The target is a type II toxin-antitoxin system YafQ family toxin from bacteria.

Target sequence: MFEVKYTTRFKKDYKLLKKRGCDMNKLLDVIDVLREGRELPPQYKDHPLRGDYEGHRDCHIEPDWILIYYKNENTLVLSLTRTGTHSDVF

Starting nanobody, numbered sequentially along the chain: QVQLVESGGGLVQAGGSLRLSCAASGYTSSIDTMGWFRQAPGKEREGVAAMLIYLDDTLYADSVKGRFTISRDKGKNTVYLQMDSLKPEDTATYYCAASYSPLRFRKWDHWGQGTQVTVSS

All structures and outcomes described here are computational predictions of the binding interface, not measurements.

## Design 1: CDR2 and CDR3

The binder substitutions p.Leu55Lys, p.Leu59Pro, p.Leu103Lys and p.Arg106Asp sharply reduce predicted binding. The variant cannot be placed reliably on the target. In the parent sequence, Leu55 rests against the target's Tyr6, Phe10 and Tyr14, Leu59 grazes its Leu28, and Leu103 and Arg106 meet its Asp32, the arginine through a salt bridge. Putting a charge among aromatic rings and reversing one beside an aspartate are both plausible costs, but neither is isolated.

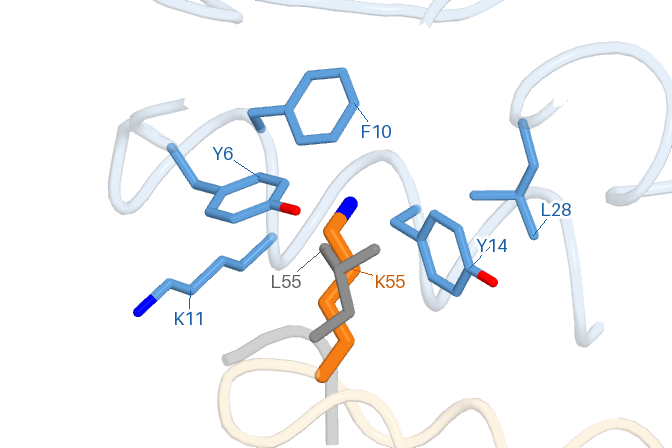
The p.Leu55Lys variant laid onto the earlier pose near target Tyr6, Phe10 and Tyr14, with the old side chain gray, the new one orange and target residues blue. Each close-up shows one of several predicted models, with close polar atoms joined by dashes; the description keeps to bonds found in a majority of the models.

## Design 2: position 58

With p.Thr58Asn, predicted binding is essentially unchanged. Either side chain only brushes the target's Lys18, so this CDR2 position probably contributes little. Thr58 stays.

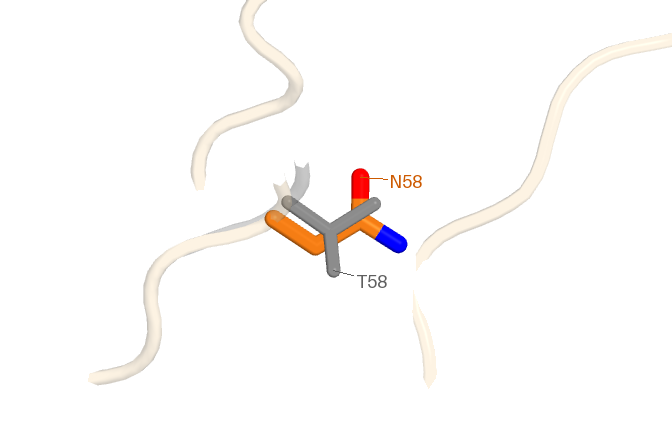
The p.Thr58Asn substitution, with no target residue near enough to draw.

## Design 3: CDR1 and CDR3

Combining p.Asp32Tyr, p.Ser101Asp, p.Pro102Glu and p.Arg104Ile puts the design far behind in the prediction, with no dependable pose. In the parent sequence, binder Asp32 hydrogen-bonds to target Tyr6, Ser101 hydrogen-bonds to target Arg35, Pro102 lies against target Tyr6 and Leu28, and Arg104 pairs with target Asp29. Making CDR3 more acidic may be unfavorable beside the target's Asp29 and Asp32, though any of the substitutions could contribute.

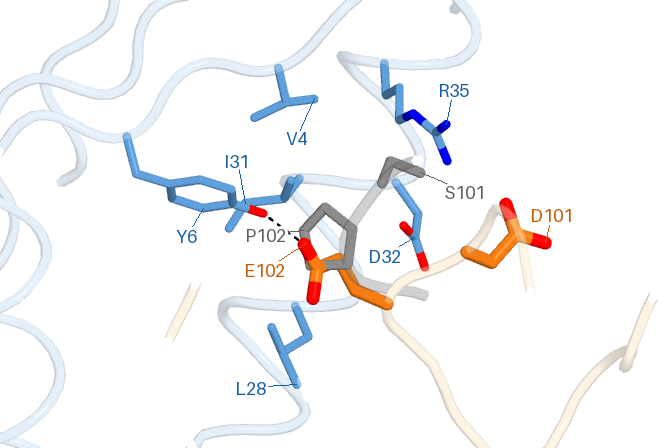
The p.Pro102Glu and p.Ser101Asp substitutions near target Tyr6, Leu28, Asp32 and Arg35.

## Design 4: positions 32 and 57

Predicted binding falls steeply with p.Asp32Asn and p.Asp57Ala, and the complex is no longer modelled with confidence. Binder Asp57 normally forms a hydrogen bond with target Tyr14 and a salt bridge with target Lys18, and alanine can make neither. Asparagine at 32 could in principle keep the bond to target Tyr6, but this design alone cannot separate the two effects.

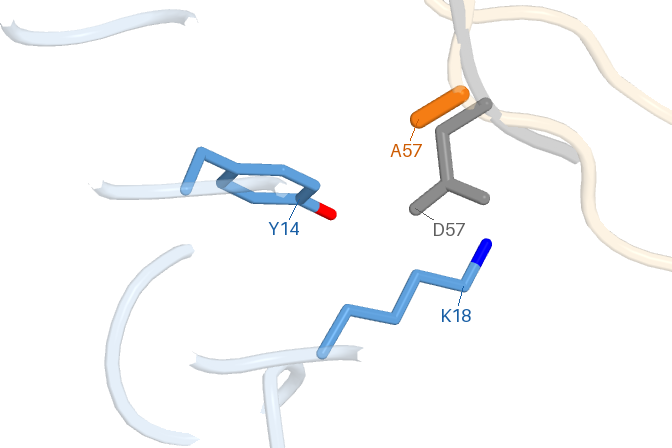
The p.Asp57Ala substitution beside target Tyr14 and Lys18.

## Design 5: position 58

The substitution p.Thr58Gln leaves predicted binding about level. Despite its longer reach, glutamine still makes only glancing contact with target Lys18. The parent sequence is retained.

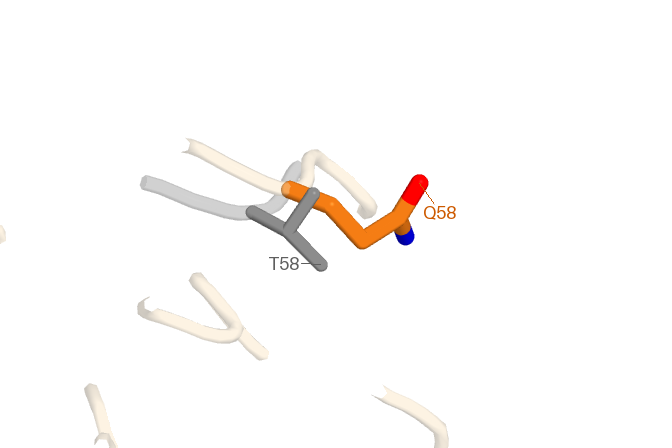
The p.Thr58Gln substitution, with no target residue within drawing range.

## Design 6: position 57

On its own, p.Asp57Met reduces predicted binding, and no reliable pose emerges. Methionine offers nonpolar surface but cannot reproduce the carboxylate's bonds to target Tyr14 and Lys18. This suggests that the site depends on polar and charged pairing, so Asp57 stays.

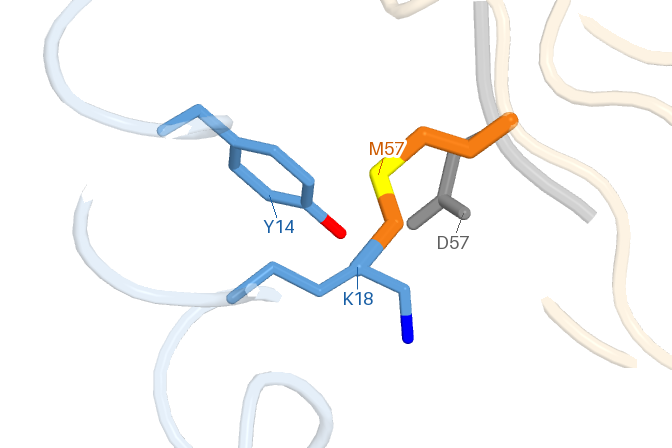
The p.Asp57Met substitution next to target Tyr14 and Lys18.

## Design 7: position 56

The p.Asp56Gln design comes out roughly even in the prediction. Glutamine forms a hydrogen bond with target Lys15, which the aspartate only skirts. The new bond may simply offset a lost charge attraction, and the substitution is not kept.

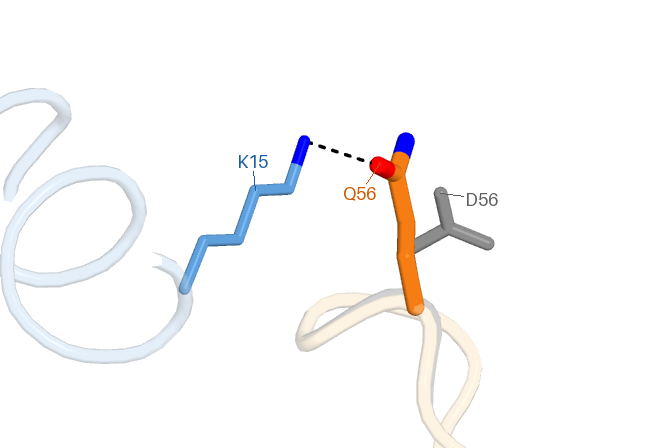
The p.Asp56Gln substitution with target Lys15.

## Design 8: position 102

Predicted binding is reduced by p.Pro102Met. The parent's proline sits against target Tyr6 and Leu28, whereas the variant has no trustworthy pose. Methionine should suit such nonpolar neighbors, so the contacts do not explain the loss. The parent sequence stands.

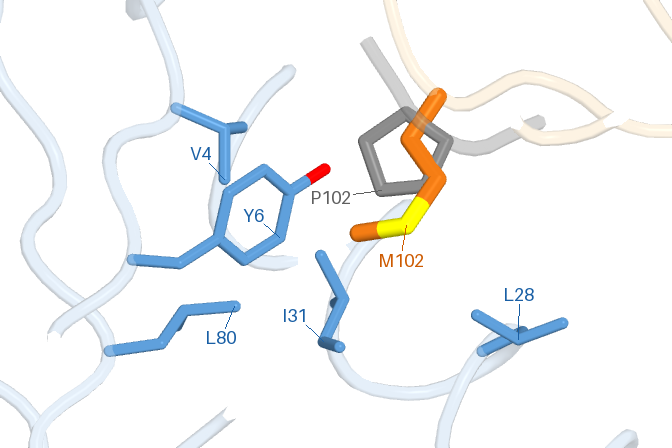
The p.Pro102Met substitution among target Val4, Tyr6, Leu28 and Ile31.

## Design 9: position 32

Taken alone, p.Asp32Asn improves predicted binding and gives the new parent sequence. Asparagine keeps the hydrogen bond to target Tyr6 while shedding the charge, which may be easier to accommodate at the interface. CDR3 also adjusts: Leu103 gains contact with target Leu28 and Asp29, Ser101 loses its close fit against target Arg35, and Arg106 loses its salt bridge to target Asp32. The result points to p.Asp57Ala as the likely cause of the drop in design 4.

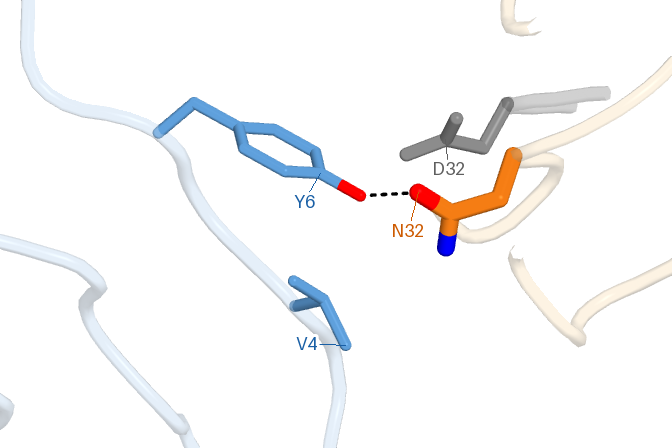
The p.Asp32Asn substitution near target Val4 and Tyr6.

## Design 10: position 103

With p.Leu103Asn, the design comes out ahead in the prediction and is carried forward. Leucine lies against the target's Leu28, Asp29 and Asp32, a mostly acidic patch, whereas asparagine hydrogen-bonds to Asp29. A small polar group probably suits these carboxylates better than a hydrocarbon does.

In this new parent's model, Ser101 and Arg106 both engage target Asp32, Pro102 rests on target Ile31, and Leu55 also reaches target Lys11.

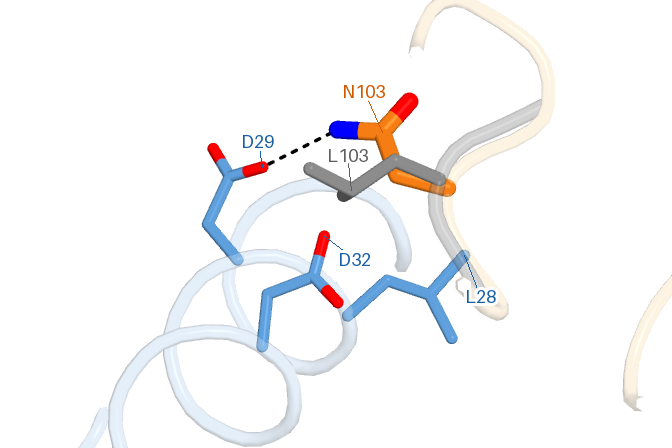
The p.Leu103Asn substitution facing target Leu28, Asp29 and Asp32.

## Design 11: all three CDRs

Together, p.Ser30Pro, p.Leu55Ile, p.Pro102Ala and p.Arg106Leu greatly reduce predicted binding. Ile55 keeps the target's Tyr6 and Tyr14 but loses its Phe10 and Lys11. Leu106 gives up the salt bridge to target Asp32, and binder Asn32 comes away from target Tyr6.

There are gains too, including Pro30 against target Glu3 and a backbone hydrogen bond from Ala102 to target Asp32. The poorer fit at 55 and the missing salt bridge may outweigh them, but no single cause is established.

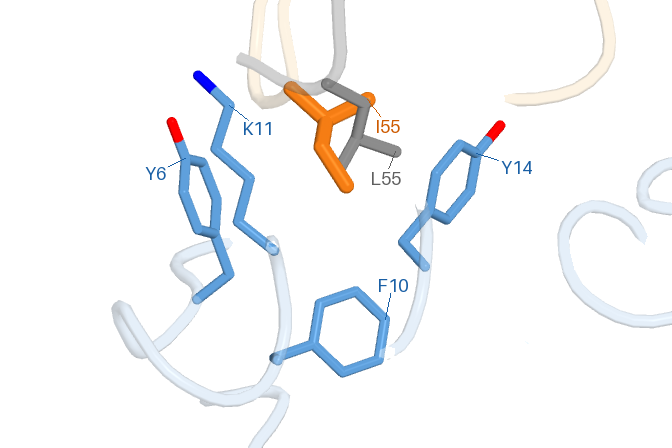
The p.Leu55Ile substitution beside target Tyr6, Phe10, Lys11 and Tyr14.

## Design 12: all three CDRs

The set p.Ser30Leu, p.Leu52Ile, p.Tyr54Glu and p.Ser101Ala makes little difference to predicted binding. Leu30 settles against target Glu3, Ile52 preserves the contact with target Leu28, and Glu54 stays on target Tyr6 while adding a salt bridge to Lys11. Meanwhile, Ala101 loses the hydrogen bond to target Asp32, and binder Arg104 approaches the similarly charged target Lys18. Gains and losses may cancel, and none of the set is adopted.

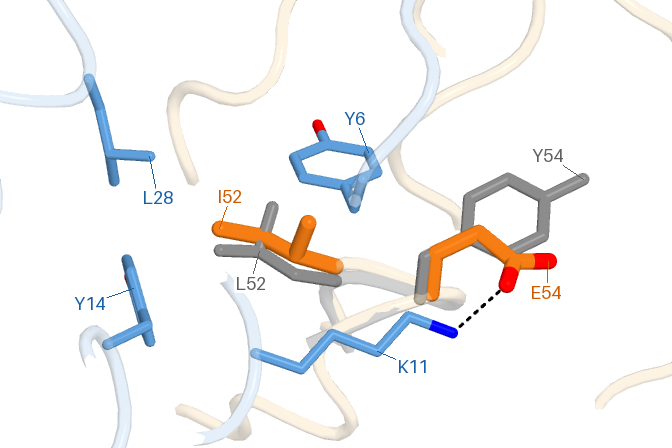
The p.Leu52Ile and p.Tyr54Glu substitutions with target Tyr6, Lys11, Tyr14 and Leu28.

## Design 13: all three CDRs

A design carrying p.Ser29Gly, p.Asn32Arg, p.Leu55Asp and p.Arg106Leu lands far behind in the prediction. Its position on the target is uncertain. Ser29 has only a marginal contact with target Glu3, but the other substitutions put a long charged chain beside target Tyr6, bring a carboxylate to the aromatic patch around Phe10, and remove the charged partner of target Asp32. Any of these could be costly.

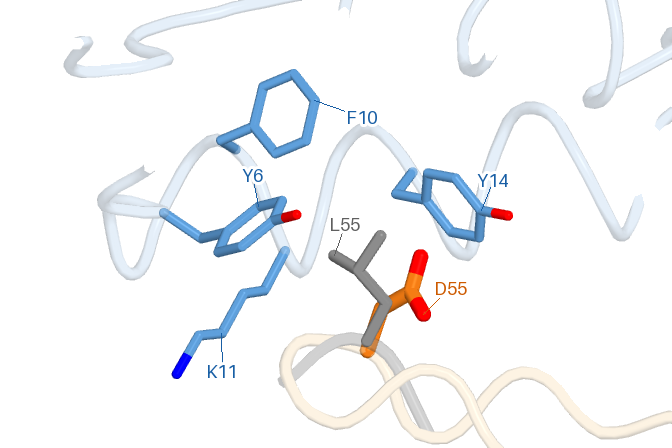
The p.Leu55Asp variant laid onto the earlier pose, with target Tyr6, Phe10, Lys11 and Tyr14.

## Design 14: positions 30 and 102

Predicted binding is improved by p.Ser30Leu with p.Pro102Ala, and both enter the parent sequence. Leu30 covers the target's Met1 and Glu3, where serine hardly reaches Glu3. Ala102 keeps the contact with target Ile31 and adds a backbone hydrogen bond to target Asp32, plausibly through the amide hydrogen that proline lacks. Elsewhere, the backbone of Tyr100 bonds to target Arg35, and Phe105 meets target Asn25. Each substitution has appeared in an earlier combination, but neither is tested alone, so the gain belongs to the pair.

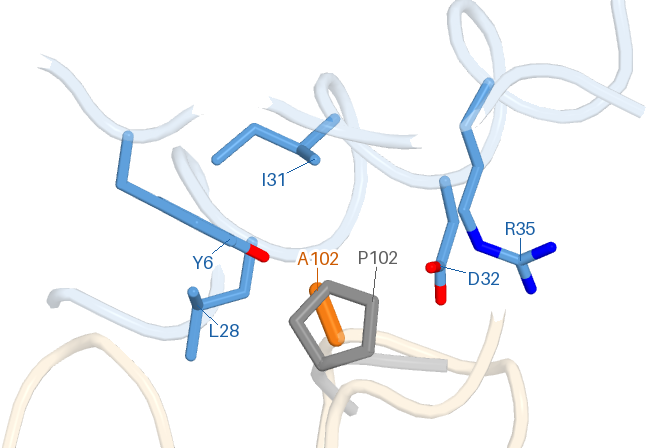
The p.Pro102Ala substitution near target Leu28, Ile31, Asp32 and Arg35.

## Design 15: position 32

The single substitution p.Asn32Phe strongly reduces predicted binding. Phenylalanine leaves target Tyr6, to which asparagine is hydrogen-bonded, and lies against target Val4 and Arg35 instead. Although Leu30 gains a backbone bond to Arg35, binder Leu55, Ala102 and Phe105 lose contact with target Lys11, Ile31 and Asn25, respectively. The bulky ring appears to unsettle the wider interface, so Asn32 stays.

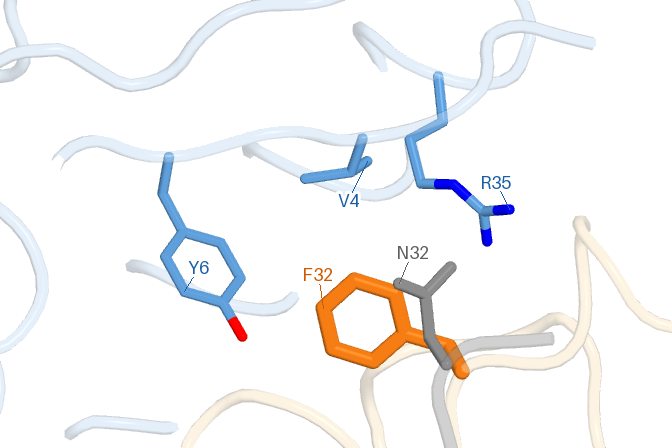
The p.Asn32Phe substitution among target Val4, Tyr6 and Arg35.

## Design 16: CDR2 and CDR3

With p.Tyr54Leu, p.Leu55Glu, p.Tyr100Gly and p.Ser101Lys, predicted binding is much reduced and no credible pose is found. The substitutions affect Tyr54 on target Tyr6, Leu55 on the aromatic patch, and the two residues that hydrogen-bond to target Arg35 and Asp32. Every design that replaces Leu55 so far falls far behind, which suggests that leucine matters, although other substitutions always accompany the change.

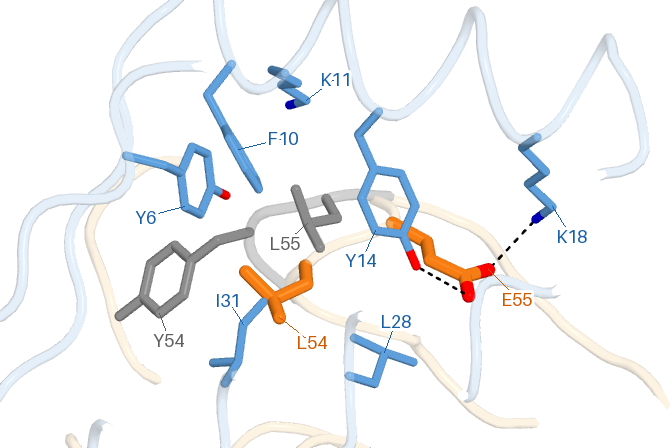
The p.Leu55Glu and p.Tyr54Leu substitutions near target Tyr6, Phe10, Lys11 and Tyr14.

## Design 17: all three CDRs

The combination p.Thr33Val, p.Tyr54Gln, p.Phe105Leu and p.Trp108Tyr comes out ahead in the prediction and becomes the parent sequence. Gln54 maintains contact with target Tyr6 and adds a hydrogen bond to the backbone of target Val4. Leu105 has less contact with target Asn25 than phenylalanine does, and positions 33 and 108 make no lasting contact before or after.

The gain comes even though Asn32 loses its hydrogen bond to target Tyr6 and Arg104 moves near target Lys18. The Gln54 bond is the most visible explanation, but it is not isolated, and effects on loop shape may contribute.

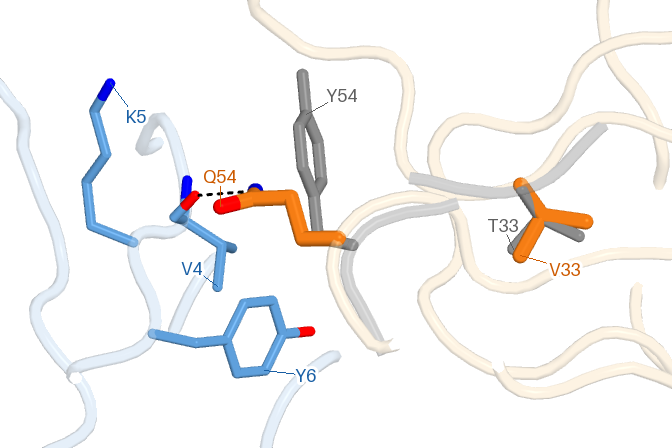
The p.Tyr54Gln and p.Thr33Val substitutions with target Val4, Lys5 and Tyr6.

## Design 18: positions 100 and 103

Introducing p.Tyr100Pro and p.Asn103Arg reduces predicted binding. Pro100 retains the backbone bond to target Arg35. Arg103 stays against target Leu28, trades asparagine's hydrogen bond with Asp29 for a salt bridge, and also bonds to target Asn25, while binder Ser29 gains contact with target Glu3. These richer contacts do not explain the decline. Loop strain or the cost of confining a long side chain might, and neither substitution is kept.

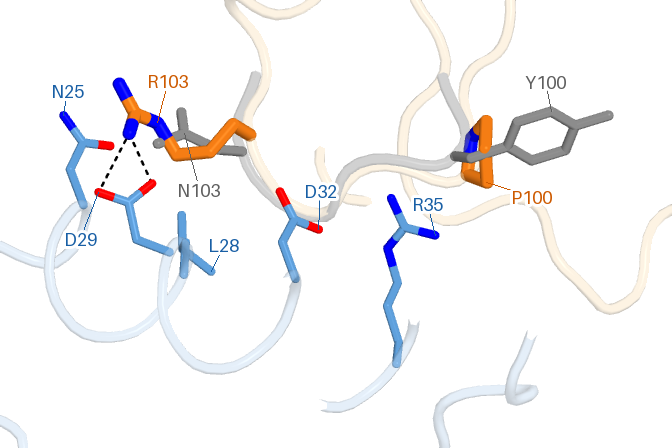
The p.Asn103Arg and p.Tyr100Pro substitutions near target Asn25, Leu28, Asp29 and Arg35.

## Design 19: position 102

After p.Ala102Tyr, predicted binding is about the same. Tyrosine keeps alanine's contacts with target Ile31 and Asp32, extends to Val4 and Leu28, and hydrogen-bonds to Tyr6. In exchange, Gln54 loses its bond to target Val4, Leu55 loses target Lys11, and Asn103 loses target Leu28. The site can evidently hold a large residue, but apparently at its neighbors' expense. Ala102 stays.

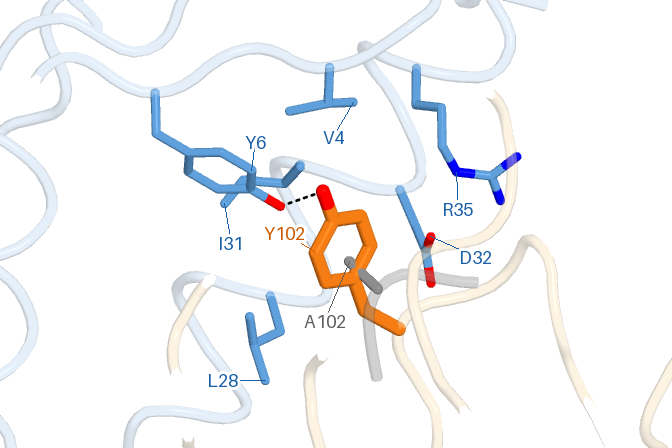
The p.Ala102Tyr substitution surrounded by target Val4, Tyr6, Leu28, Ile31 and Asp32.

## The resulting sequence

Design 17 is the best overall, far ahead of the starting nanobody in predicted binding and with a confidently modelled interface. It carries p.Ser30Leu, p.Asp32Asn, p.Thr33Val, p.Tyr54Gln, p.Pro102Ala, p.Leu103Asn, p.Phe105Leu and p.Trp108Tyr.

Final sequence: QVQLVESGGGLVQAGGSLRLSCAASGYTSLINVMGWFRQAPGKEREGVAAMLIQLDDTLYADSVKGRFTISRDKGKNTVYLQMDSLKPEDTATYYCAASYSANRLRKYDHWGQGTQVTVSS

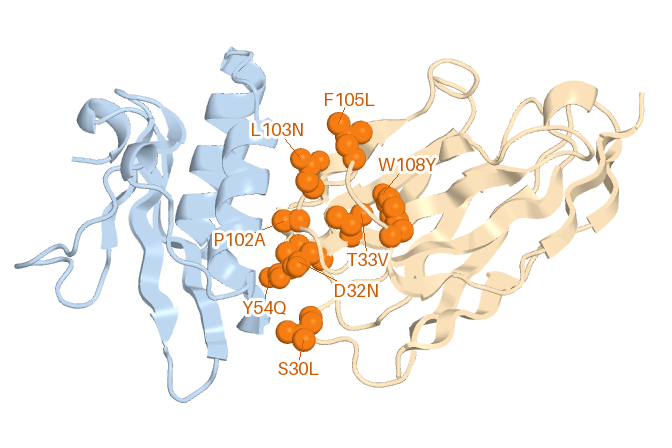
The final complex, with the target pale blue, the binder pale orange and side chains that differ from the start as orange spheres.

## What the predictions favor

In CDR2, the predictions favor leucine at 55 against the target's Tyr6, Phe10, Lys11 and Tyr14, and aspartate at 57 to pair with its Tyr14 and Lys18. An aliphatic residue at 52 covers target Leu28, and glutamine at 54 reaches the backbone of target Val4. Positions 56 and 58 tolerate the polar substitutions tried, without benefit.

In CDR1, a small, neutral, polar residue is favored at 32, even though its hydrogen bond to target Tyr6 does not persist. Leucine at 30 covers target Met1 and Glu3, and is favored together with alanine at 102.

CDR3 does best when it offers hydrogen-bond donors to the target's acidic helix face. Ser101 and the backbone of Ala102 bond to target Asp32, while Asn103 and, in the final model, Arg106 engage target Asp29. The backbone at 100 bonds to target Arg35.

The predictions argue most directly against phenylalanine at 32, methionine at 102 and nonpolar replacements for Asp57. Replacing Leu55 or Arg106, or adding acidic residues to CDR3, also looks risky, though that evidence comes only from combined substitutions. Extra contacts alone are a poor guide: the larger side chains at 102 and 103 in the last two designs touch more of the target without improving predicted binding.